# Substitutions in an antibody Fv against a gamma-glutamylcyclotransferase family protein

Target, a gamma-glutamylcyclotransferase family protein from Phaeodactylibacter: MKLSEMRPLFVYGTLLFPEILRLLLGRLPGSSEAVLHGYHRFSIHDGADIRPYPAVFPRAASEVRGLLLYGLSPKEHTVLDAYEGEDYVKTAVSVLQDDQRVEASVYIWRADKRGQLRGVWDPEQFMRQHLGAYLKHMK

Starting Fv, each chain numbered sequentially: VH: DVKLQESGGGLVQPGGSLKLSCAASGFTFSSYSMSWVRQTPEKRLEWVAYIYSDGSTSYYPDTVKGRFTISRDNAKNTLYLQMNSLKEDTAMYYCARGAYDFTGDNFMGVWGAGTTVTVSS VL: DIQMTQSPSSLSASLGGKVTITCKASQDIYDALAWYQHKPGKGPRLLIHYASTLQPGIPSRFSGSGSGRDYSFSISNLEPEDIATYYCLQHYVLFTFGGGTKLEIK

Computed backbone of the complex, before any changes:
Amino acid sequence: MKLSEMRPLFVYGTLLFPEILRLLLGRLPGSSEAVLHGYHRFSIHDGADIRPYPAVFPRAASEVRGLLLYGLSPKEHTVLDAYEGEDYVKTAVSVLQDDQRVEASVYIWRADKRGQLRGVWDPEQFMRQHLGAYLKHMK
Amino acid sequence: DVKLQESGGGLVQPGGSLKLSCAASGFTFSSYSMSWVRQTPEKRLEWVAYIYSDGSTSYYPDTVKGRFTISRDNAKNTLYLQMNSLKEDTAMYYCARGAYDFTGDNFMGVWGAGTTVTVSS
Amino acid sequence: DIQMTQSPSSLSASLGGKVTITCKASQDIYDALAWYQHKPGKGPRLLIHYASTLQPGIPSRFSGSGSGRDYSFSISNLEPEDIATYYCLQHYVLFTFGGGTKLEIK
């Protein structure tokens, strides 16, 4: 209830897309652009299977551009926690928005599965090649 | 056109100091991480400093850590390298912009033409 | 620290031919490998990032491949303007360049 209810959520992957947020939350929360320093947005490789969604993990001299989502209710946070599942850990971070540091929460990949992370995930490629199928699988 | 122009190179004695500048134009300077990379007389490329777009955090290899300081002035679109306690640092020094795109990646995408530093006793 | 071993250190080939340069990392770098061209009097030019992705404006006769620790770079249909020194860069743990490959065309 306390600090987590006051923090915006930094999103960098599938939650960048309004279509996905509307399916999960029934609305589009207010947002602004932000940058997370010291992390990298990886592709996830599960054997030969390359997942359509990404993960972030610490990496020096790297950054992730994404969105801060504001005004999420405790119920909405619970929906998003369930959506992200057990492979991600919700973590407190500091992000840069308009040259100011903002305290936020972010879903970071599990450390014990770090070996699955490689390359870089492209949100525009996801939009072109995966978003349509991804939305169908969500319902 | 994206341009990076280094200046401030020259001849310096061992133990001396020198400050390099890099003037940036043709892009939003404050949106990009920046690096300094040098080419040694043996033609090896060595990364020597990195700074985030907002100037908040910098990284250095052990070979220059404590002697070199990278900094930036986003209002002047200028990157700096303060080099102290110079020794085996003779090289062509390049200013490089991060290859930022949708990924926010850290590798060097655009480079200047370089400025020469010679450390000679 | 990640060490990068680039081979060969120099190379001579005929116009219209093909050359291949390799870089080996001391550990997995998870595809975080870039290739650069460097000509005297100019700054290095980025050709390929993430092992195989060609930068916009770079001719398709340049190519890259590899994963894990082992990476390759090739130039086909060699042209006179390809005379340069070529470097790989790992950018997974900070930055390490390979030792370079000087290409001459005969």
């Amino acid at each position: 209830m306390k600090l987590s209810e006051m923090r915006p959520l930094f999103v960098y992957g599938t939650l960048l897309f309004p279509e996905i947020l509307r399916l999960l939350l029934g609305r589009l929360p207010g947002s602004s652009e932000a940058v997370l320093h010291g992390y990298h947005r990886f592709s996830i490789h599960d054997g030969a299977d390359i997942r359509p969604y990404p993960a972030v993990f610490p990496r020096a001299a790297s950054e992730v551009r994404g969105l801060l989502l504001y005004g999420l209710s405790p119920k909405e946070h619970t929906v998003l926690d369930a959506y992200e599942g057990e492979d991600y850990v919700k973590t407190a971070v500091s992000v840069l928005q308009d040259d100011q540091r903002v305290e936020a929460s972010v879903y970071i990949w599990r450390a014990d599965k770090r070996g699955q992370l490689r390359g870089v995930w492209d949100p525009e490629q996801f939009m072109r090649q995966h978003l349509g199928a991804y939305l169908k699988h969500m319902k | 056109d994206v341009k990076l122009q280094e200046s401030g190179g020259g001849l310096v004695q061992p133990g001396g100091s020198l400050k390099l500048s890099c003037a940036a134009s043709g892009f939003t300077f404050s949106s990009y991480s920046m690096s300094w990379v040098r080419q040694t007389p043996e033609k090896r490329l060595e990364w020597v400093a990195y700074i985030y777009s907002d100037g908040s955090t910098s990284y250095y290899p052990d070979t220059v850590k404590g002697r070199f300081t990278i900094s930036r002035d986003n209002a002047k679109n200028t990157l700096y390298l303060q080099m102290n306690s110079l020794k085996e640092d003779t090289a062509m020094y390049y200013c490089a912009r991060g290859a930022y795109d949708f990924t926010g990646d850290n590798f060097m995408g655009v480079w200047g033409a370089g400025t020469t530093v010679t450390v000679s006793s | 620290d990640i060490q990068m071993t680039q081979s060969p250190s120099s190379l001579s080939a005929s116009l219209g031919g093909k050359v291949t340069i390799t870089c080996k990392a001391s550990q997995d770098i998870y595809d975080a490998l870039a290739w650069y061209q460097h000509k005297p009097g100019k700054g290095p030019r980025l050709l390929i990032h993430y092992a195989s992705t060609l930068q916009p404006g770079i001719p398709s006769r340049f190519s890259g491949s590899g994963s894990g620790r082992d990476y390759s770079f090739s130039i086909s249909n060699l042209e006179p303007e390809d005379i340069a020194t070529y470097y790989c860069l790992q950018h997974y743990v900070l930055f390490t360049f390979g030792g370079g490959t000087k290409l001459e065309i005969k």

All structures and changes in binding were computed, and none was measured.

1. With arginine in place of heavy Tyr50 and tryptophan in place of light Tyr92, the interface was predicted to become much weaker. Tyr50, in CDR-H2, had rested against target Ala61. Tyr92, in CDR-L3, had packed against target Phe42 and Arg114 and hydrogen-bonded to Arg59 and Arg114. The mutant could not be placed reliably, and neither substitution could be blamed alone.

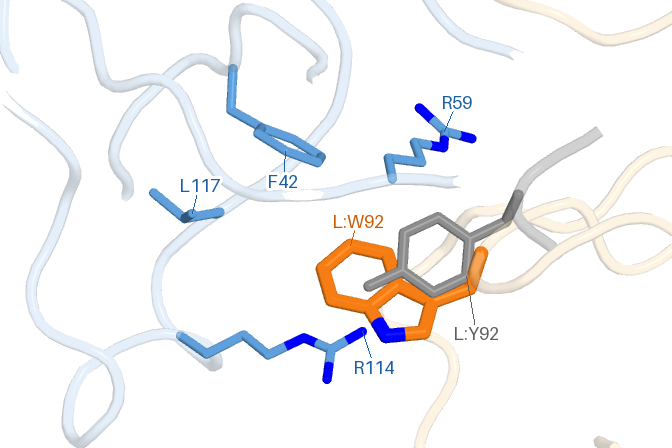
Tryptophan (orange) in place of light Tyr92 (gray), with target Phe42, Arg59 and Arg114 (blue). Dashes in these pictures mark polar contacts in a single prediction; the discussion ignores those that don't recur across predictions.

2. For threonine in place of heavy Ser53 and tyrosine in place of light Phe95, the predicted binding outlook was strongly negative. Ser53 had only grazed target Glu63, while Phe95, in CDR-L3, had lain against target Ala61. The added methyl or hydroxyl may have crowded the interface, but no dependable model emerged to show it.

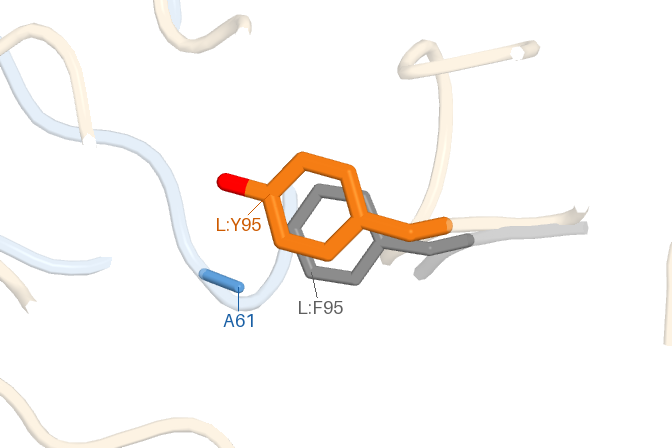
Tyrosine in place of light Phe95, overlaid on the earlier pose, with target Ala61.

3. Relative to the working design, glutamine in place of light Tyr30 and phenylalanine in place of light Tyr50 made a poorer predicted binder. In CDR-L1, Tyr30 had packed against target Arg118 and shared a backbone hydrogen bond with Gly119, whereas glutamine merely brushed that loop. In CDR-L2, phenylalanine still packed there but lacked the hydroxyl that had bonded to target His40 and Arg59. Light Asp28 also lost its salt bridge to target Arg118. These losses apparently outweighed new hydrogen bonds from CDR-H2.

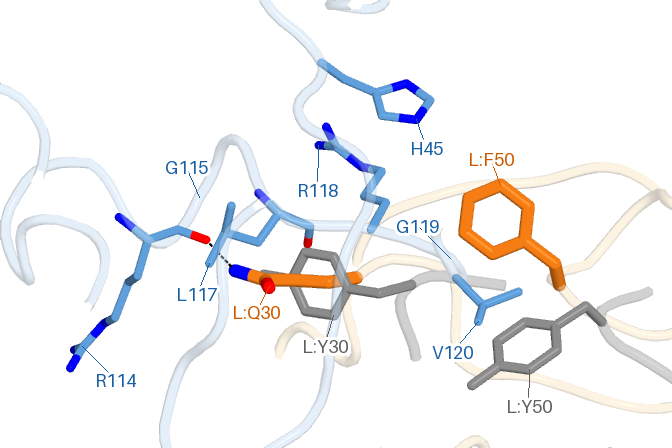
Glutamine and phenylalanine in place of light Tyr30 and Tyr50, with target Arg118, Gly119 and Val120.

4. With aspartate in place of heavy Tyr100, the modelled interface became far weaker. This CDR-H3 tyrosine had no stable contact with the target, and the mutant's position was uncertain, so contacts did not explain the result. Tyr100 may have supported the shape of its own loop.

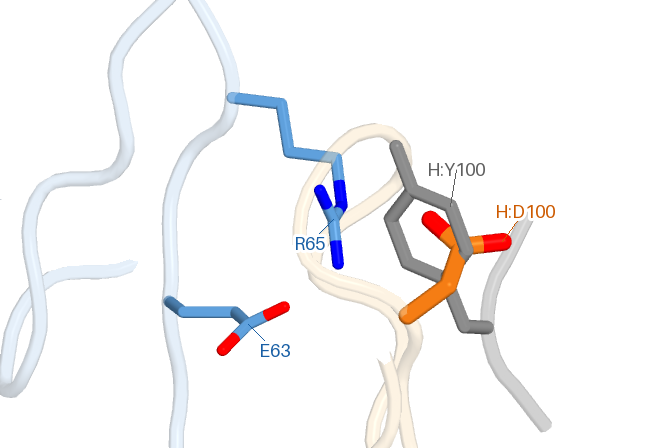
Aspartate in place of heavy Tyr100, overlaid on the earlier pose, with target Glu63 and Arg65.

5. Phenylalanine in place of heavy Tyr100, with arginine in place of heavy Asp105, had a very unfavorable predicted outlook for binding. Asp105, also in CDR-H3, had lightly touched target His40 and Val120. A long, positive side chain might have fitted poorly on this arginine-rich surface, but no reliable complex was obtained, and the missing hydroxyl at position 100 could also have mattered.

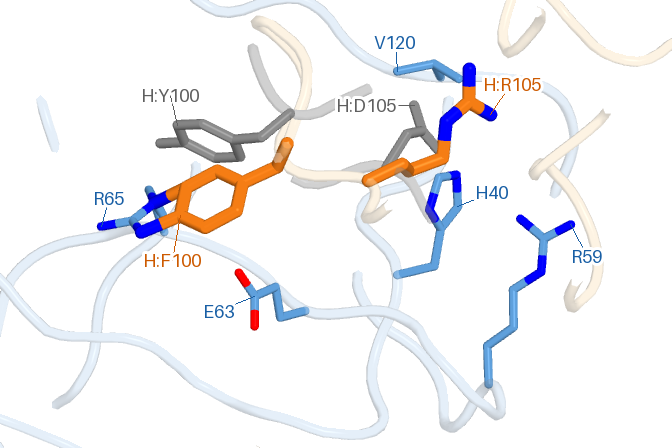
Phenylalanine and arginine in place of heavy Tyr100 and Asp105, with target His40, Arg59 and Glu63.

6. Aspartate in place of heavy Tyr52 made the Fv a much poorer predicted binder than the working design. This CDR-H2 tyrosine had packed against target His37, Ala61 and Ser62 and hydrogen-bonded to the backbone of Gly38, Ala61 and Ser62. The mutant had no trustworthy placement. A carboxylate may have been ill-suited beside backbone carbonyls and target Glu63.

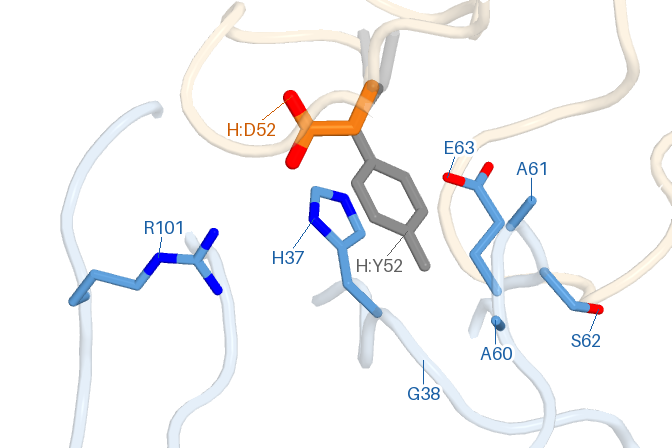
Aspartate in place of heavy Tyr52, overlaid on the earlier pose, with target His37, Gly38 and Glu63.

7. With isoleucine in place of heavy Tyr52 and tryptophan in place of heavy Asp54, the interface was predicted to weaken greatly. Isoleucine's side chain could not supply the tyrosine's hydrogen bonds, and tryptophan added bulk where Asp54 had met target Leu96. Either might have disturbed CDR-H2, but the model was too uncertain to tell.

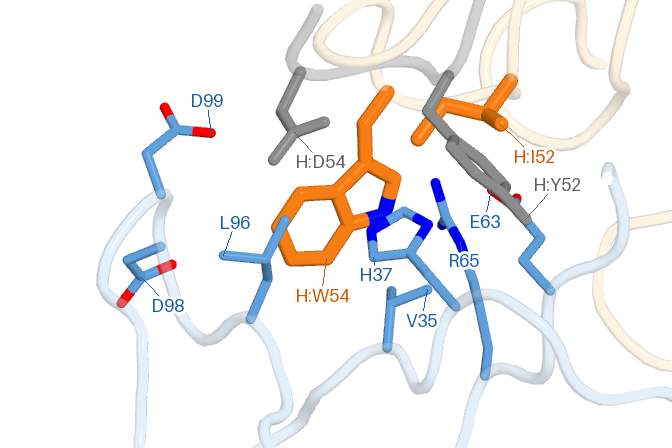
Isoleucine and tryptophan in place of heavy Tyr52 and Asp54, with target His37, Arg65 and Leu96.

8. For methionine in place of heavy Asp105, the computed binding outlook was sharply negative. Methionine packed against target His40 and Val120, which aspartate had only skimmed, but the Fv shifted. Heavy Tyr100 reached target Ser62 and Glu63, while heavy Ser31 lost its hydrogen bond to target Arg65 and heavy Tyr52 lost its hold on Ala61. Closer local packing seemed to have cost the wider fit.

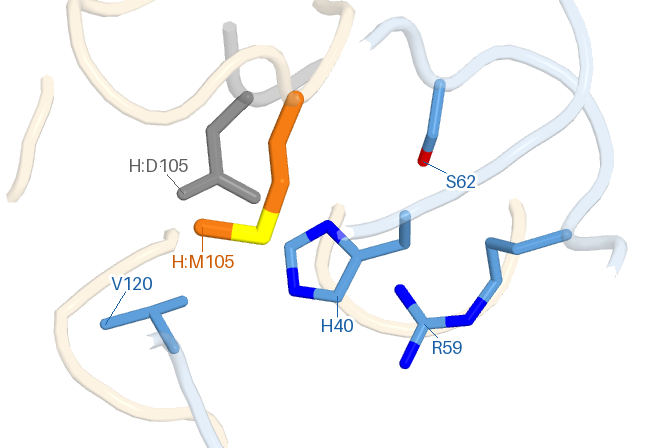
Methionine in place of heavy Asp105, with target His40 and Val120.

9. Alanine in place of light His91 made a better predicted binder than the working design. This CDR-L3 position kept its backbone hydrogen bond to target Arg59 and gave up the one from its side chain. Light Tyr50 gained packing against target His40, while light Tyr92 left Phe42. Removing the ring may have eased crowding around the arginine, which would be worth more than one hydrogen bond. This mutant became the working design.

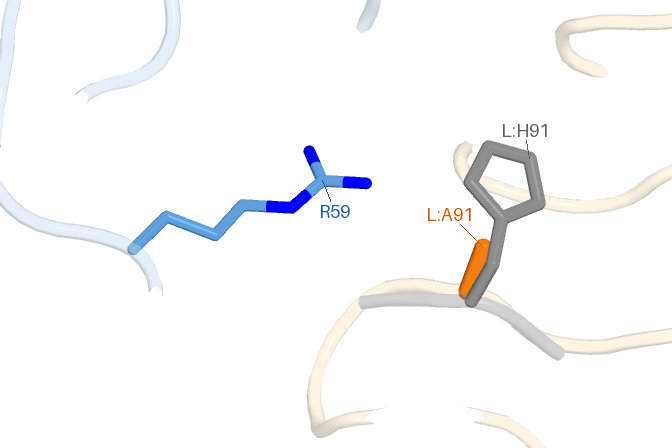
Alanine in place of light His91, with target Arg59.

10. With proline in place of heavy Ala99 and asparagine in place of light Asp31, the predicted interface became much weaker. Ala99 had made no lasting target contact, but proline could have distorted the base of CDR-H3. Asparagine removed the charge behind a salt bridge from CDR-L1 to target Arg118. No convincing complex was modelled, and the two effects could not be separated.

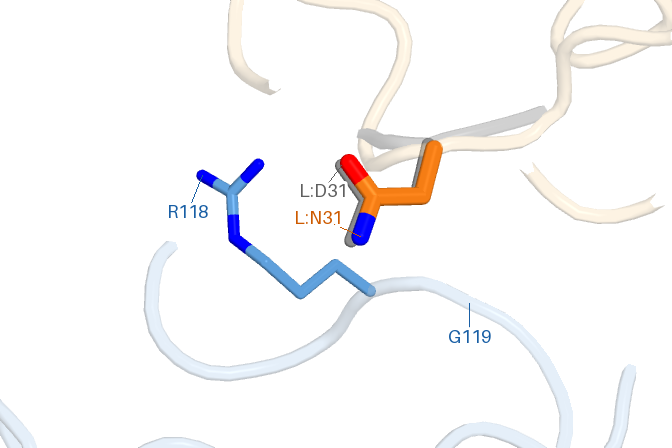
Asparagine in place of light Asp31, overlaid on the earlier pose, with target Arg118 and Gly119.

11. For tryptophan in place of heavy Phe102 and glutamate in place of light Tyr92, the predicted binding outlook was positive. In CDR-H3, Phe102 had rested on target Glu124, whereas tryptophan hydrogen-bonded through its backbone to target Arg41. Glutamate exchanged the tyrosine's packing and hydrogen bond at target Arg114 for salt bridges to both Arg59 and Arg114, and light Tyr30 gained packing against Arg114. Charge pairing plausibly helped, although neither substitution was tried alone. Both entered the working design.

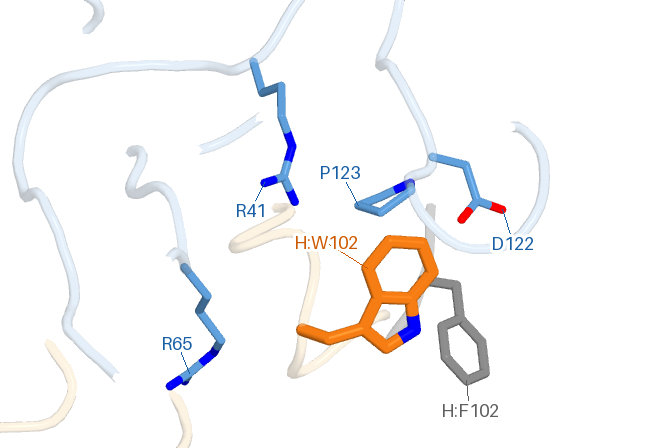
Tryptophan in place of heavy Phe102, the old binder overlaid on the new pose, with target Arg41 and Pro123.

12. Compared with the working design, tyrosine in place of heavy Asn106 and serine in place of light Asp31 gave a poorer predicted binder. Asn106, in CDR-H3, had hydrogen-bonded to target Arg59 and the Ala61 backbone, while tyrosine only packed against His40 and Arg59. Serine lost the salt bridge to target Arg118, and heavy-chain contacts rearranged elsewhere. Trading polar bonds for bulk at position 106 may have been costly.

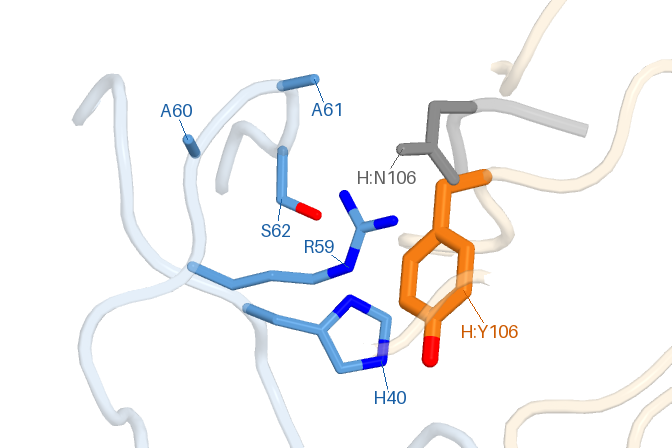
Tyrosine in place of heavy Asn106, with target His40, Arg59 and Ala61.

13. With serine in place of light Asp31 and aspartate in place of light Glu92, the modelled interface was neither appreciably stronger nor weaker. The shorter acid kept both salt bridges to target Arg59 and Arg114, while serine again gave up the one to Arg118. That bridge therefore seemed dispensable, casting more suspicion on the heavy-chain substitutions in mutants 10 and 12. The working design was unchanged.

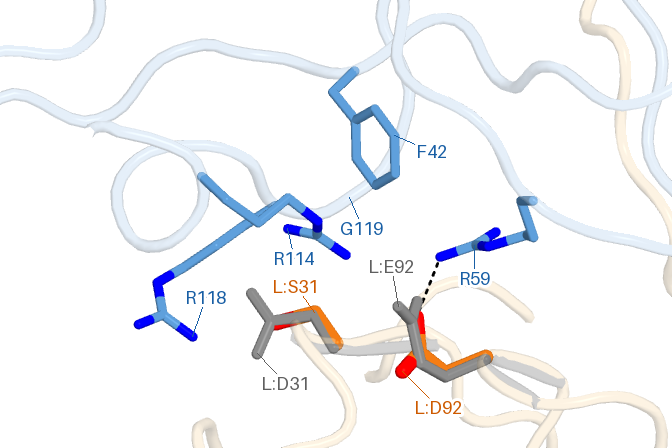
Serine and aspartate in place of light Asp31 and Glu92, with target Arg59, Arg114 and Arg118.

14. Arginine in place of heavy Tyr52, with leucine in place of light Phe95, had a strongly negative predicted outlook for binding. Both rings had lain against target Ala61, and Tyr52 had also bonded to the neighboring target backbone. A long, charged side chain may have fitted badly there, or leucine may have covered the alanine less well. The mutant's placement was too doubtful to decide.

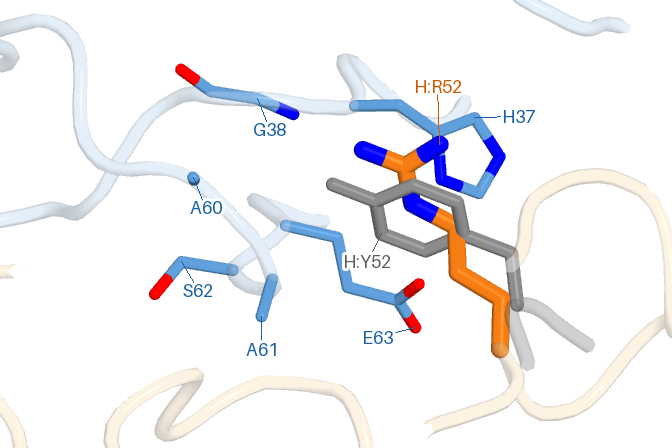
Arginine in place of heavy Tyr52, with target His37, Ala61 and Ser62.

15. Relative to the working design, glycine in place of heavy Tyr52 and alanine in place of heavy Thr103 made a better predicted binder. Glycine surrendered the tyrosine's packing and hydrogen bonds, and position 103, in CDR-H3, remained only lightly in touch with the target. However, heavy Ser53 now hydrogen-bonded to target Glu63 through backbone and side chain, and heavy Ser30 took over from Ser31 at target Arg65. Hydrogen bonds from heavy Ser56 and light Tyr30 were lost. Glycine may have let CDR-H2 settle closer in a way that aspartate, isoleucine and arginine could not, though alanine's share was unknown. Both substitutions were kept.

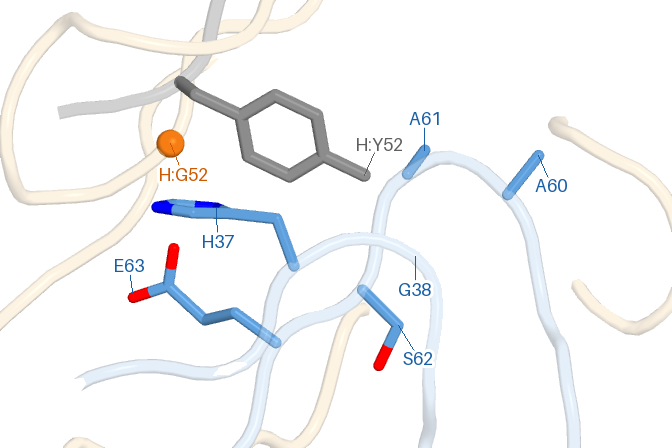
Glycine in place of heavy Tyr52, with target His37, Ala61 and Glu63.

Mutant 15 was the best overall, with a confidently modelled interface and far better predicted binding than the starting Fv. It carried heavy Gly52, Trp102 and Ala103, and light Ala91 and Glu92.

Final Fv: VH: DVKLQESGGGLVQPGGSLKLSCAASGFTFSSYSMSWVRQTPEKRLEWVAYIGSDGSTSYYPDTVKGRFTISRDNAKNTLYLQMNSLKEDTAMYYCARGAYDWAGDNFMGVWGAGTTVTVSS VL: DIQMTQSPSSLSASLGGKVTITCKASQDIYDALAWYQHKPGKGPRLLIHYASTLQPGIPSRFSGSGSGRDYSFSISNLEPEDIATYYCLQAEVLFTFGGGTKLEIK

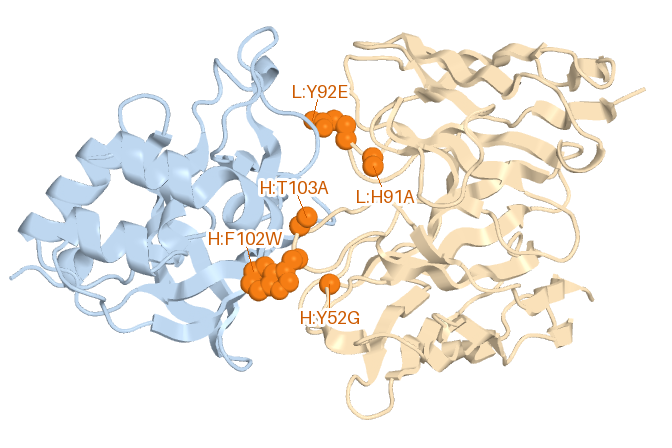
The final complex, target pale blue and Fv pale orange, with side chains differing from the start as orange spheres.

On the light chain, the predictions favored an acid of either length at position 92, between target Arg59 and Arg114, and a small residue at 91. They also favored keeping Tyr30 and Tyr50 against the target stretch from Arg114 to Val120. The salt bridge from light Asp31 appeared optional.

On the heavy chain, the preferred combination paired glycine at 52 and alanine at 103 with small polar residues at 53, 54 and 56, which bonded to target His37, Glu63 and Arg65. Trp102 lay against target Pro123, and Gly104 and Asn106 bonded to the target around His40, Ala61 and Ser62. Heavy Tyr50 and Tyr59, with light Phe95, supplied aromatic cover for target Ala61.

The predictions argued most directly against aspartate at heavy 52 or 100 and methionine at heavy 105. Paired substitutions also counseled against changing heavy Tyr50 or light Phe95, or introducing proline at heavy 99 or tyrosine at heavy 106. Overall, the models favored matched charge and room for the loops to approach over added bulk.